# Fitting a minibinder to an archaeal dinitrogenase iron-molybdenum cofactor protein

A surface that mixes hydrophobic side chains, charged groups and exposed backbone poses a chemical problem: a binder must cover the nonpolar parts without burying polar groups unpartnered. The target here, a dinitrogenase iron-molybdenum cofactor protein from Archaea, presents such a surface.

Target sequence: MRVAIAEENGSVSQHFGRTRNYLFVDIEAGKVISKKLVPNPGAANHQPGQLPKFVAENKADWVIAGGMGPMAVNLFQQNNIQVVTGIQGSTDEVIQKVLDGTLQGGQSLCEHAHLSPEEHGKHHNQVHS

The starting design is an arginine-rich helical minibinder of 78 residues that cannot be placed on the target with confidence.

Starting sequence: QRRLSRRERQRRFQRQIRRQFSRAYRRYIIRNGAAFPPEVRAQARRYRRALQQGEAEPEQYFYMYIFLQRLRRLAAQQ

Co-folded model of the target and the binder:
């Protein structure tokens, strides 16, 4: 199983499409087989569909981020890549929780914030930590 | 490239997790639950309920897969 994690400064990024890096983690039989940190190819100029295609070309089955817009979620789903949101903390902690079987979703936090209309700057969007 | 194959893998993945979790729950939690930490038993019950009610989100199948690996490791340490 390959998991792509939106990574910024050692932590899970709250903005999947604006993250600095993607961390690709291969997990088999409850163990990390490899980790590869890859710069976001769309960091300067994000094109629609670029990131789902990039993640697919790296053979990810799952993508993890703190938050992701509904358009990006739809694009990942169109590419048959499952999205996991509401994840926070260092990538090392998240990976450890994956290995320990203790990772749990906080998806309501991110889905709520990103499913608002265009008024993203209202008090509802206080998850900009 | 493997878009149709990936979609088929995701559907098979969910079906396999449902089957494997039901068997693991019976074998490990029902028959030997006292050998597992209370939080592990509680999480197993939450996942079972989600599956029984048909309310498991796609992300929960990912968490269940990882949780199954932990159950098997803990059982092997017995």
């Amino acid at each position: 199983m390959r998991v792509a994690i939106a990574e910024e400064n050692g932590s899970v990024s709250q903005h999947f499409g604006r993250t600095r890096n993607y961390l690709f983690v291969d997990i088999e039989a409850g163990k990390v087989i490899s980790k590869k940190l890859v710069p976001n190819p769309g960091a300067a100029n994000h094109q629609p569909g670029q990131l789902p295609k990039f993640v697919a070309e790296n053979k990810a089955d799952w993508v993890i981020a703190g938050g992701m817009g509904p358009m990006a979620v739809n694009l990942f789903q169109q590419n048959n890549i499952q999205v996991v949101t509401g994840i926070q903390g260092s990538t090392d902690e998240v990976i450890q929780k994956v290995l320990d079987g203790t990772l749990q979703g906080g998806q309501s936090l991110c889905e709520h914030a990103h499913l608002s209309p265009e008024e993203h700057g209202k008090h509802h969007n206080q998850v900009h930590s | 490239q493997r878009r149709l194959s990936r979609r088929e893998r995701q559907r098979r993945f969910q079906r396999q997790i449902r089957r494997q979790f039901s068997r693991a729950y019976r074998r490990y939690i029902i028959r030997n639950g006292a050998a597992f930490p209370p939080e592990v038993r509680a999480q197993a019950r939450r996942y079972r309920r989600a599956l029984q009610q048909g309310e498991a989100e796609p992300e929960q199948y990912f968490y269940m897969y990882i949780f199954l690996q932990r159950l098997r490791r803990l059982a092997a340490q017995q």

All structures and outcomes come from computational prediction, and none is an experimental measurement.

## Helix 3 and the loop before it

The first mutant, P38A+Y63F+I66V, has stronger predicted binding and becomes the best design so far. The binder now takes a defined position, with its Phe63 against target Val84, Leu103, Gln104 and Gly105, and its Val66 against target Val98, Gly101 and Leu103. Ala38, in binder helix 2, makes no lasting contact. Removing the tyrosine hydroxyl may suit this largely nonpolar patch, but the three mutations' effects cannot be separated.

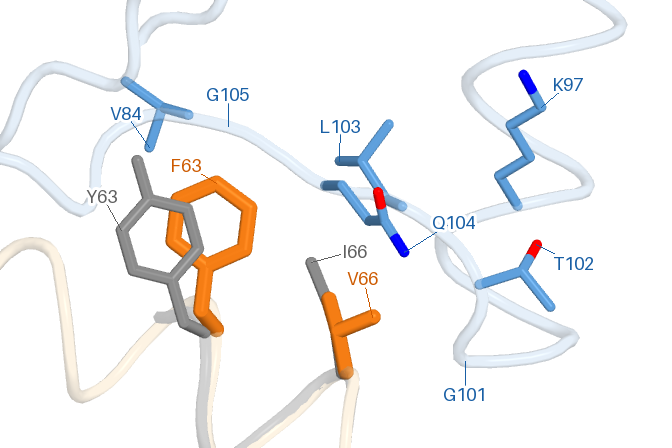
Y63F+I66V near target Val84, Gly101 and Leu103, with the old binder overlaid on the new pose, old side chains gray, new ones orange and target residues blue. Throughout, dashed lines are the polar contacts of just the one model drawn; the description keeps to bonds found in a majority of the models.

E59Y weakens predicted binding and is dropped. Binder Glu59, in helix 3, rests against target Val84, whereas the tyrosine mutant has no reliable placement. The ring may be too bulky here.

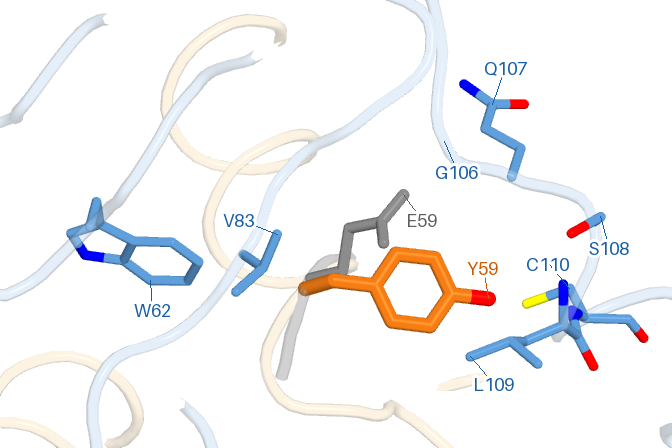
E59Y overlaid on the earlier pose, near target Trp62, Val83 and Gln107.

With E57M+Q69N, predicted binding is stronger, and both mutations carry forward. Binder Gln69 only grazes the target from Val98 to Gly101, while the shorter Asn69 hydrogen-bonds to the Val98 backbone and lies against Leu99. Binder loop position 57 has no persistent contact in either form, so the hydrogen bond is the likelier explanation, though it is not tested alone. The gain comes despite binder Glu59 losing target Val84 and binder Phe63 losing target Gln104.

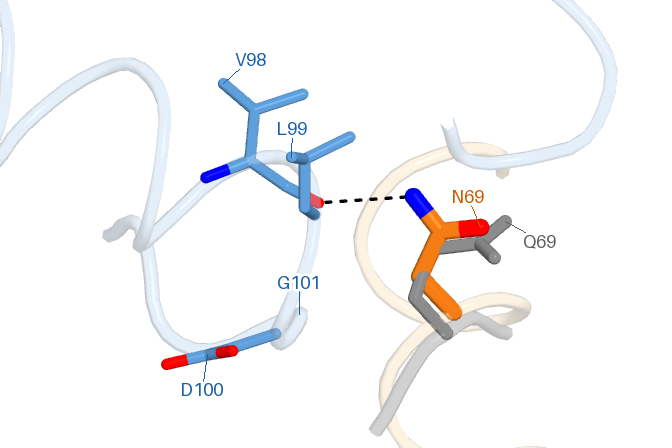
Q69N beside target Val98, Leu99, Asp100 and Gly101.

Predicted binding is far weaker for E59Q+V66L+N69Q, which is set aside. The binder loses its defined position, so the packing of its Val66 and the hydrogen bond from its Asn69 are no longer established. Both side chains grow by one carbon, which could hold helix 3 away from the target, although the mutation at lightly engaged Glu59 may contribute.

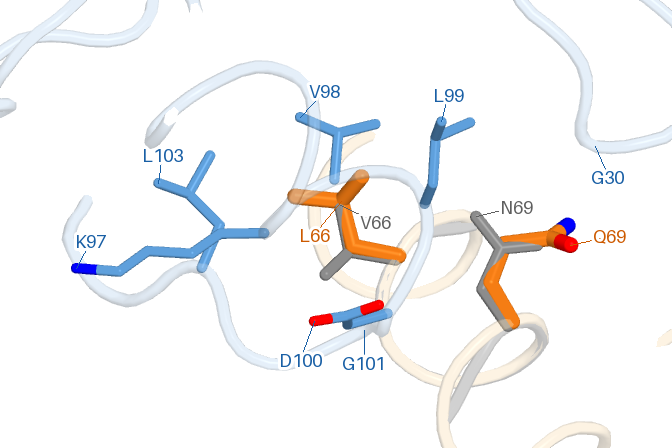
V66L+N69Q overlaid on the earlier pose, near target Val98, Leu99, Gly101 and Leu103.

## Polar contacts on helices 1 and 3

Q10M makes predicted binding far weaker and is not kept. In binder helix 1, Gln10 hydrogen-bonds to the backbone of target Asp61 and touches Asn80. Methionine has a similar length but no amide, and the mutant finds no convincing fit, suggesting that this polar contact helps locate the helix.

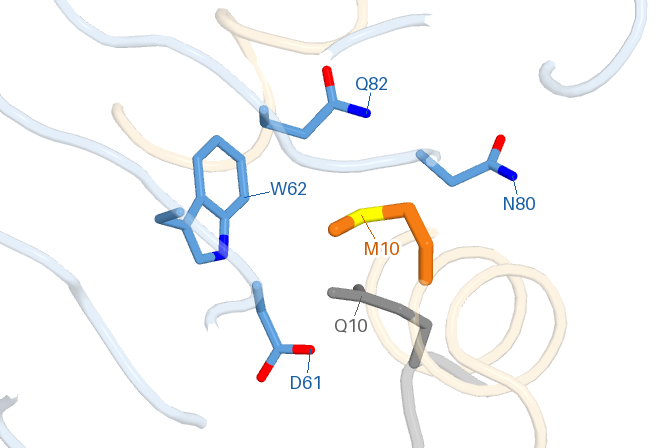
Q10M near target Asp61, Trp62, Asn80 and Gln82.

R7K+E59Q+R73Y leaves predicted binding about the same, so the best design so far stands. Binder Lys7 meets target Asn80 as arginine does, and binder Gln59 stays at the fringe of the interface. Binder Tyr73 gives up the salt bridge to target Asp100 and only brushes it. Either that bridge is dispensable, or new contacts compensate: binder Arg9 with target Asp61, and binder Phe63 with target Gln104.

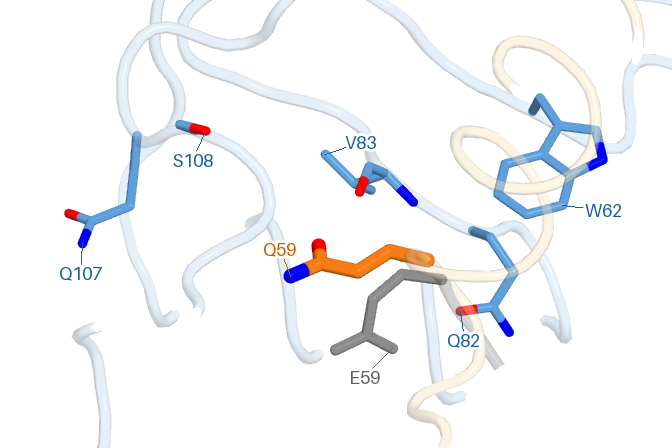
E59Q near target Trp62, Gln82 and Val83.

For E59Q+N69R, predicted binding is weaker, and neither mutation is retained. Binder position 59 remains marginal, while Arg69 moves the backbone hydrogen bond from target Val98 to Leu99. Binder Phe62 also gains contact with target Val98. Since E59Q appears tolerated in the preceding mutant, the long, flexible arginine is the more probable cause.

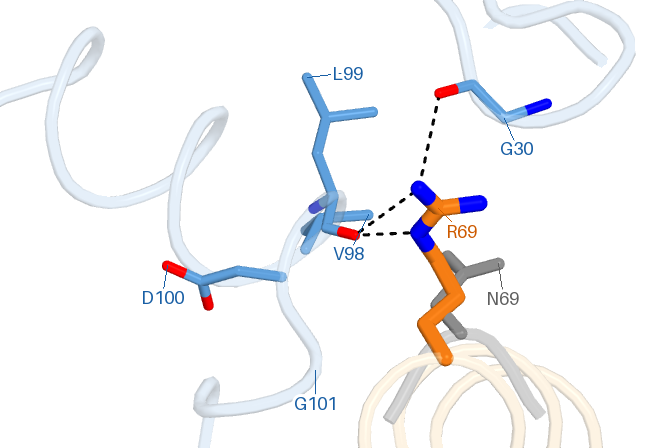
N69R beside target Val98, Leu99 and Asp100.

## The middle of helix 3 and the binder's loops

R3P+E55A+F63L gives weaker predicted binding and is discarded. Binder loop positions 3 and 55 have no stable target contact before or after. Binder Phe63 covers target Val84 and Gly105, but Leu63 scarcely reaches Gly105. The smaller side chain probably leaves this surface underfilled, even though binder Phe62 picks up target Val98.

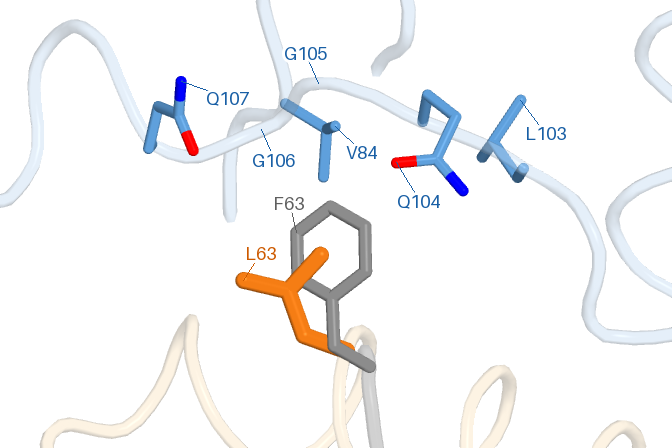
F63L near target Val84, Leu103 and Gly105.

With F63W, predicted binding is far stronger, giving a new best design so far. Binder Trp63 keeps target Val84 and Gly105 and adds Ile87, Leu103 and Gln104. Next to it, binder Phe62 trades target Met1 for Leu103. This single mutation accounts for the gain, plausibly because the broad indole spans both the hydrophobic side chains and the adjoining glycine-rich loop.

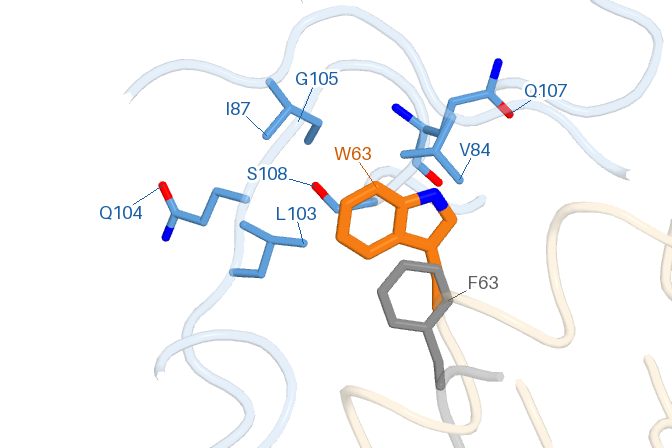
F63W among target Val84, Ile87, Leu103, Gln104 and Gly105.

M57V+Q60K makes predicted binding much weaker and is dropped. Neither Met57 in the binder's loop nor Gln60 in its helix 3 holds a regular target contact, yet the mutant's placement becomes uncertain. The contacts do not explain this result.

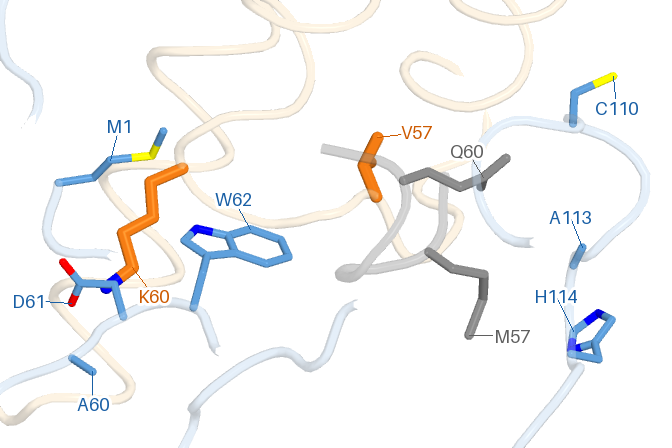
M57V+Q60K overlaid on the earlier pose, with target Met1, Trp62, Cys110 and His114.

## Across the binder's helices

Predicted binding is far weaker with R7A+Q43W, and the pair is not kept. Beforehand, binder Arg7 lies against target Asn80, and Gln43 in binder helix 2 skims target Cys110. Afterward, no dependable arrangement emerges. Lost packing at position 7 and added bulk at 43 are both possible causes.

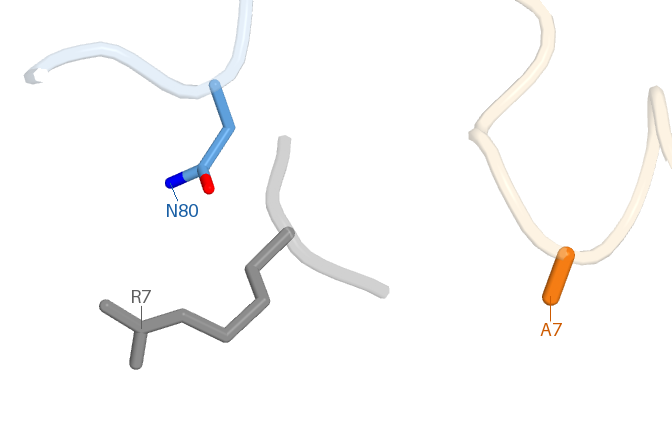
R7A overlaid on the earlier pose, beside target Asn80.

Q10M+E59Q+W63F also has far weaker predicted binding and is set aside. It removes the binder amide that bonds to the target Asp61 backbone and shrinks the ring over target Val84 and Leu103, leaving no settled pose. This agrees with the single mutants at binder positions 10 and 63, though each mutation's share is unknown.

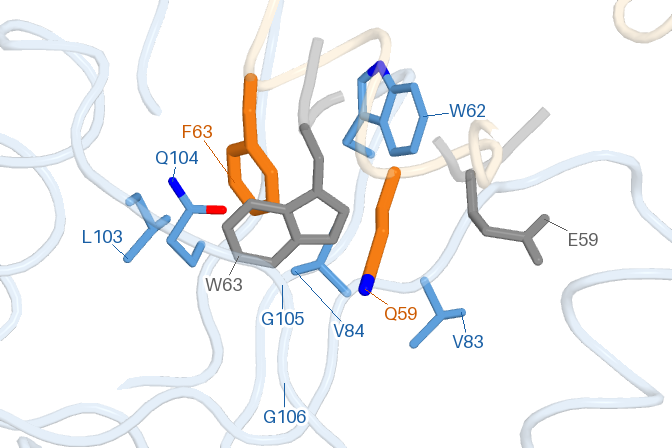
E59Q+W63F near target Trp62, Val84, Leu103 and Gly105.

R7L+R9L+F13M strengthens predicted binding and becomes the best design so far. On binder helix 1, Leu7 loosens contact with target Asn80, and Leu9 exchanges a salt bridge to target Asp61 for packing against Lys59. Binder Met13 keeps target Met1 and Trp62 and adds Asp61. The pose shifts, bringing binder Arg6 onto target Asn79 and binder Ile17 onto target Met1 and Trp62. A flexible methionine may let the helix settle better, but its effect is not isolated.

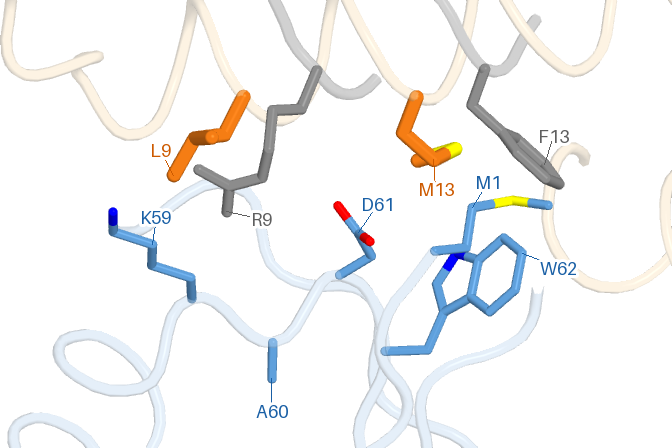
R9L+F13M near target Met1, Lys59, Asp61 and Trp62.

For L9R+R73L+Q77A, predicted binding is far weaker, and none of the mutations carries forward. Before the change, binder Leu9 touches target Lys59, binder Arg73 touches target Asp100, and binder Gln77 has no consistent partner. The mutant cannot be placed reliably. Leucine may be a poor neighbor for the Asp100 carboxylate.

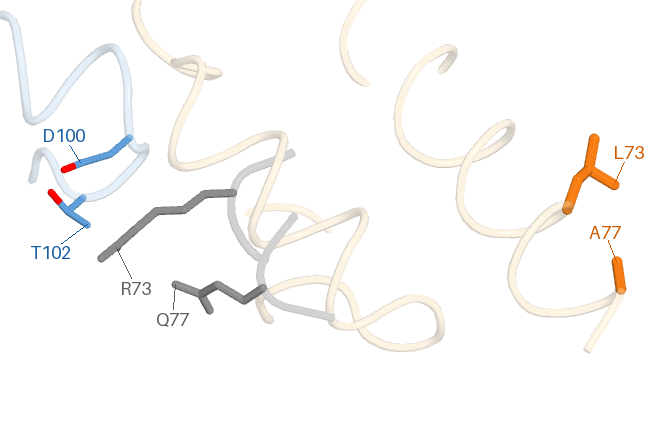
R73L+Q77A overlaid on the earlier pose, near target Asp100 and Thr102.

E55I+W63F greatly weakens predicted binding and is discarded. Binder Glu55 has no lasting contact, whereas Trp63 covers target Val84 and the loop from Leu103 to Gly106. The loss of a defined pose most likely reflects the smaller ring, in line with the earlier single mutant.

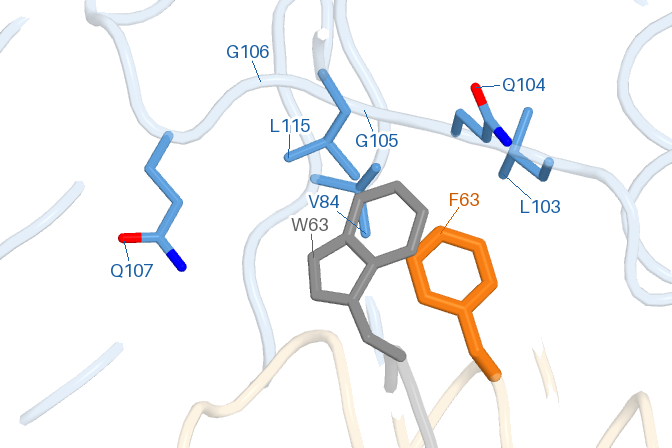
W63F near target Val84, Leu103, Gln104, Gly105 and Gly106.

With L9R alone, predicted binding is essentially unchanged, and leucine stays. Binder Arg9 keeps the packing against target Lys59, hydrogen-bonds to its backbone and forms a salt bridge with Asp61. The cost of desolvating these groups may cancel the benefit. The result points to R73L, Q77A or both for the loss in L9R+R73L+Q77A, and to R7L, F13M or both for the earlier gain.

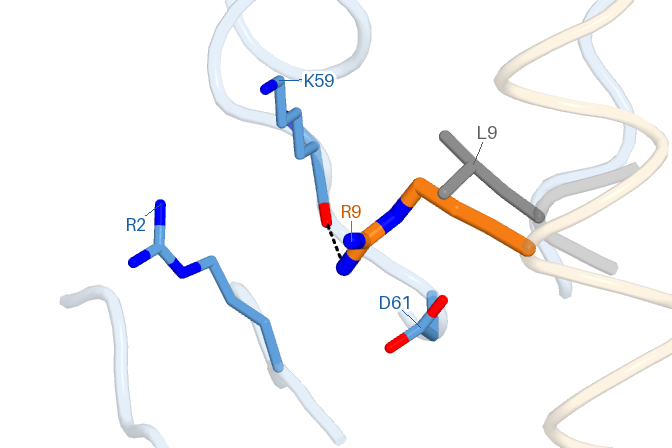
L9R near target Arg2, Lys59 and Asp61.

## The whole interface

The best design overall carries R7L+R9L+F13M+P38A+E57M+Y63W+I66V+Q69N. Its predicted binding is far stronger than that of the starting design, and its interface is modelled with confidence.

Final sequence: QRRLSRLELQRRMQRQIRRQFSRAYRRYIIRNGAAFPAEVRAQARRYRRALQQGEAMPEQYFWMYVFLNRLRRLAAQQ

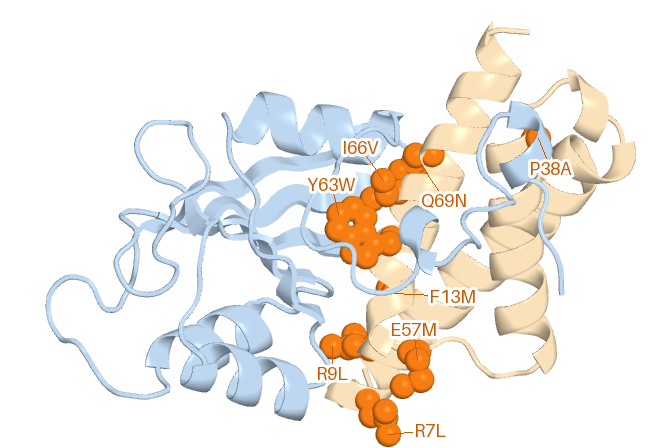
The final complex, with the target pale blue, the binder pale orange and side chains that differ from the start as orange spheres.

The predictions favor a binder that lays two helices across the target's strands and neighboring loops. On helix 3, the clearest preference is a broad aromatic at position 63, over target Val84 and Leu103: tryptophan outperforms phenylalanine, and leucine appears poorer still. Binder Phe62 and Tyr65 extend the aromatic cover to target Trp62 and Val98. A compact Val66 and a short Asn69 amide, the latter bonded to the target Val98 backbone, also appear favored, though only combined mutations support them.

On helix 1, the predictions favor glutamine over methionine at position 10, although its backbone hydrogen bond is absent from the final pose. Binder Arg6 bonds to the backbone of target Ala60 and Asn79, while the binder's nonpolar Met13 and Ile17 cover target Met1 and Trp62. Binder position 9 accepts leucine or arginine, with no evident gain from a salt bridge.

The predictions disfavor a smaller side chain at binder position 63 and tyrosine at 59. Less certainly, they argue against longer side chains at 66 and 69, and against leucine at 73 beside target Asp100.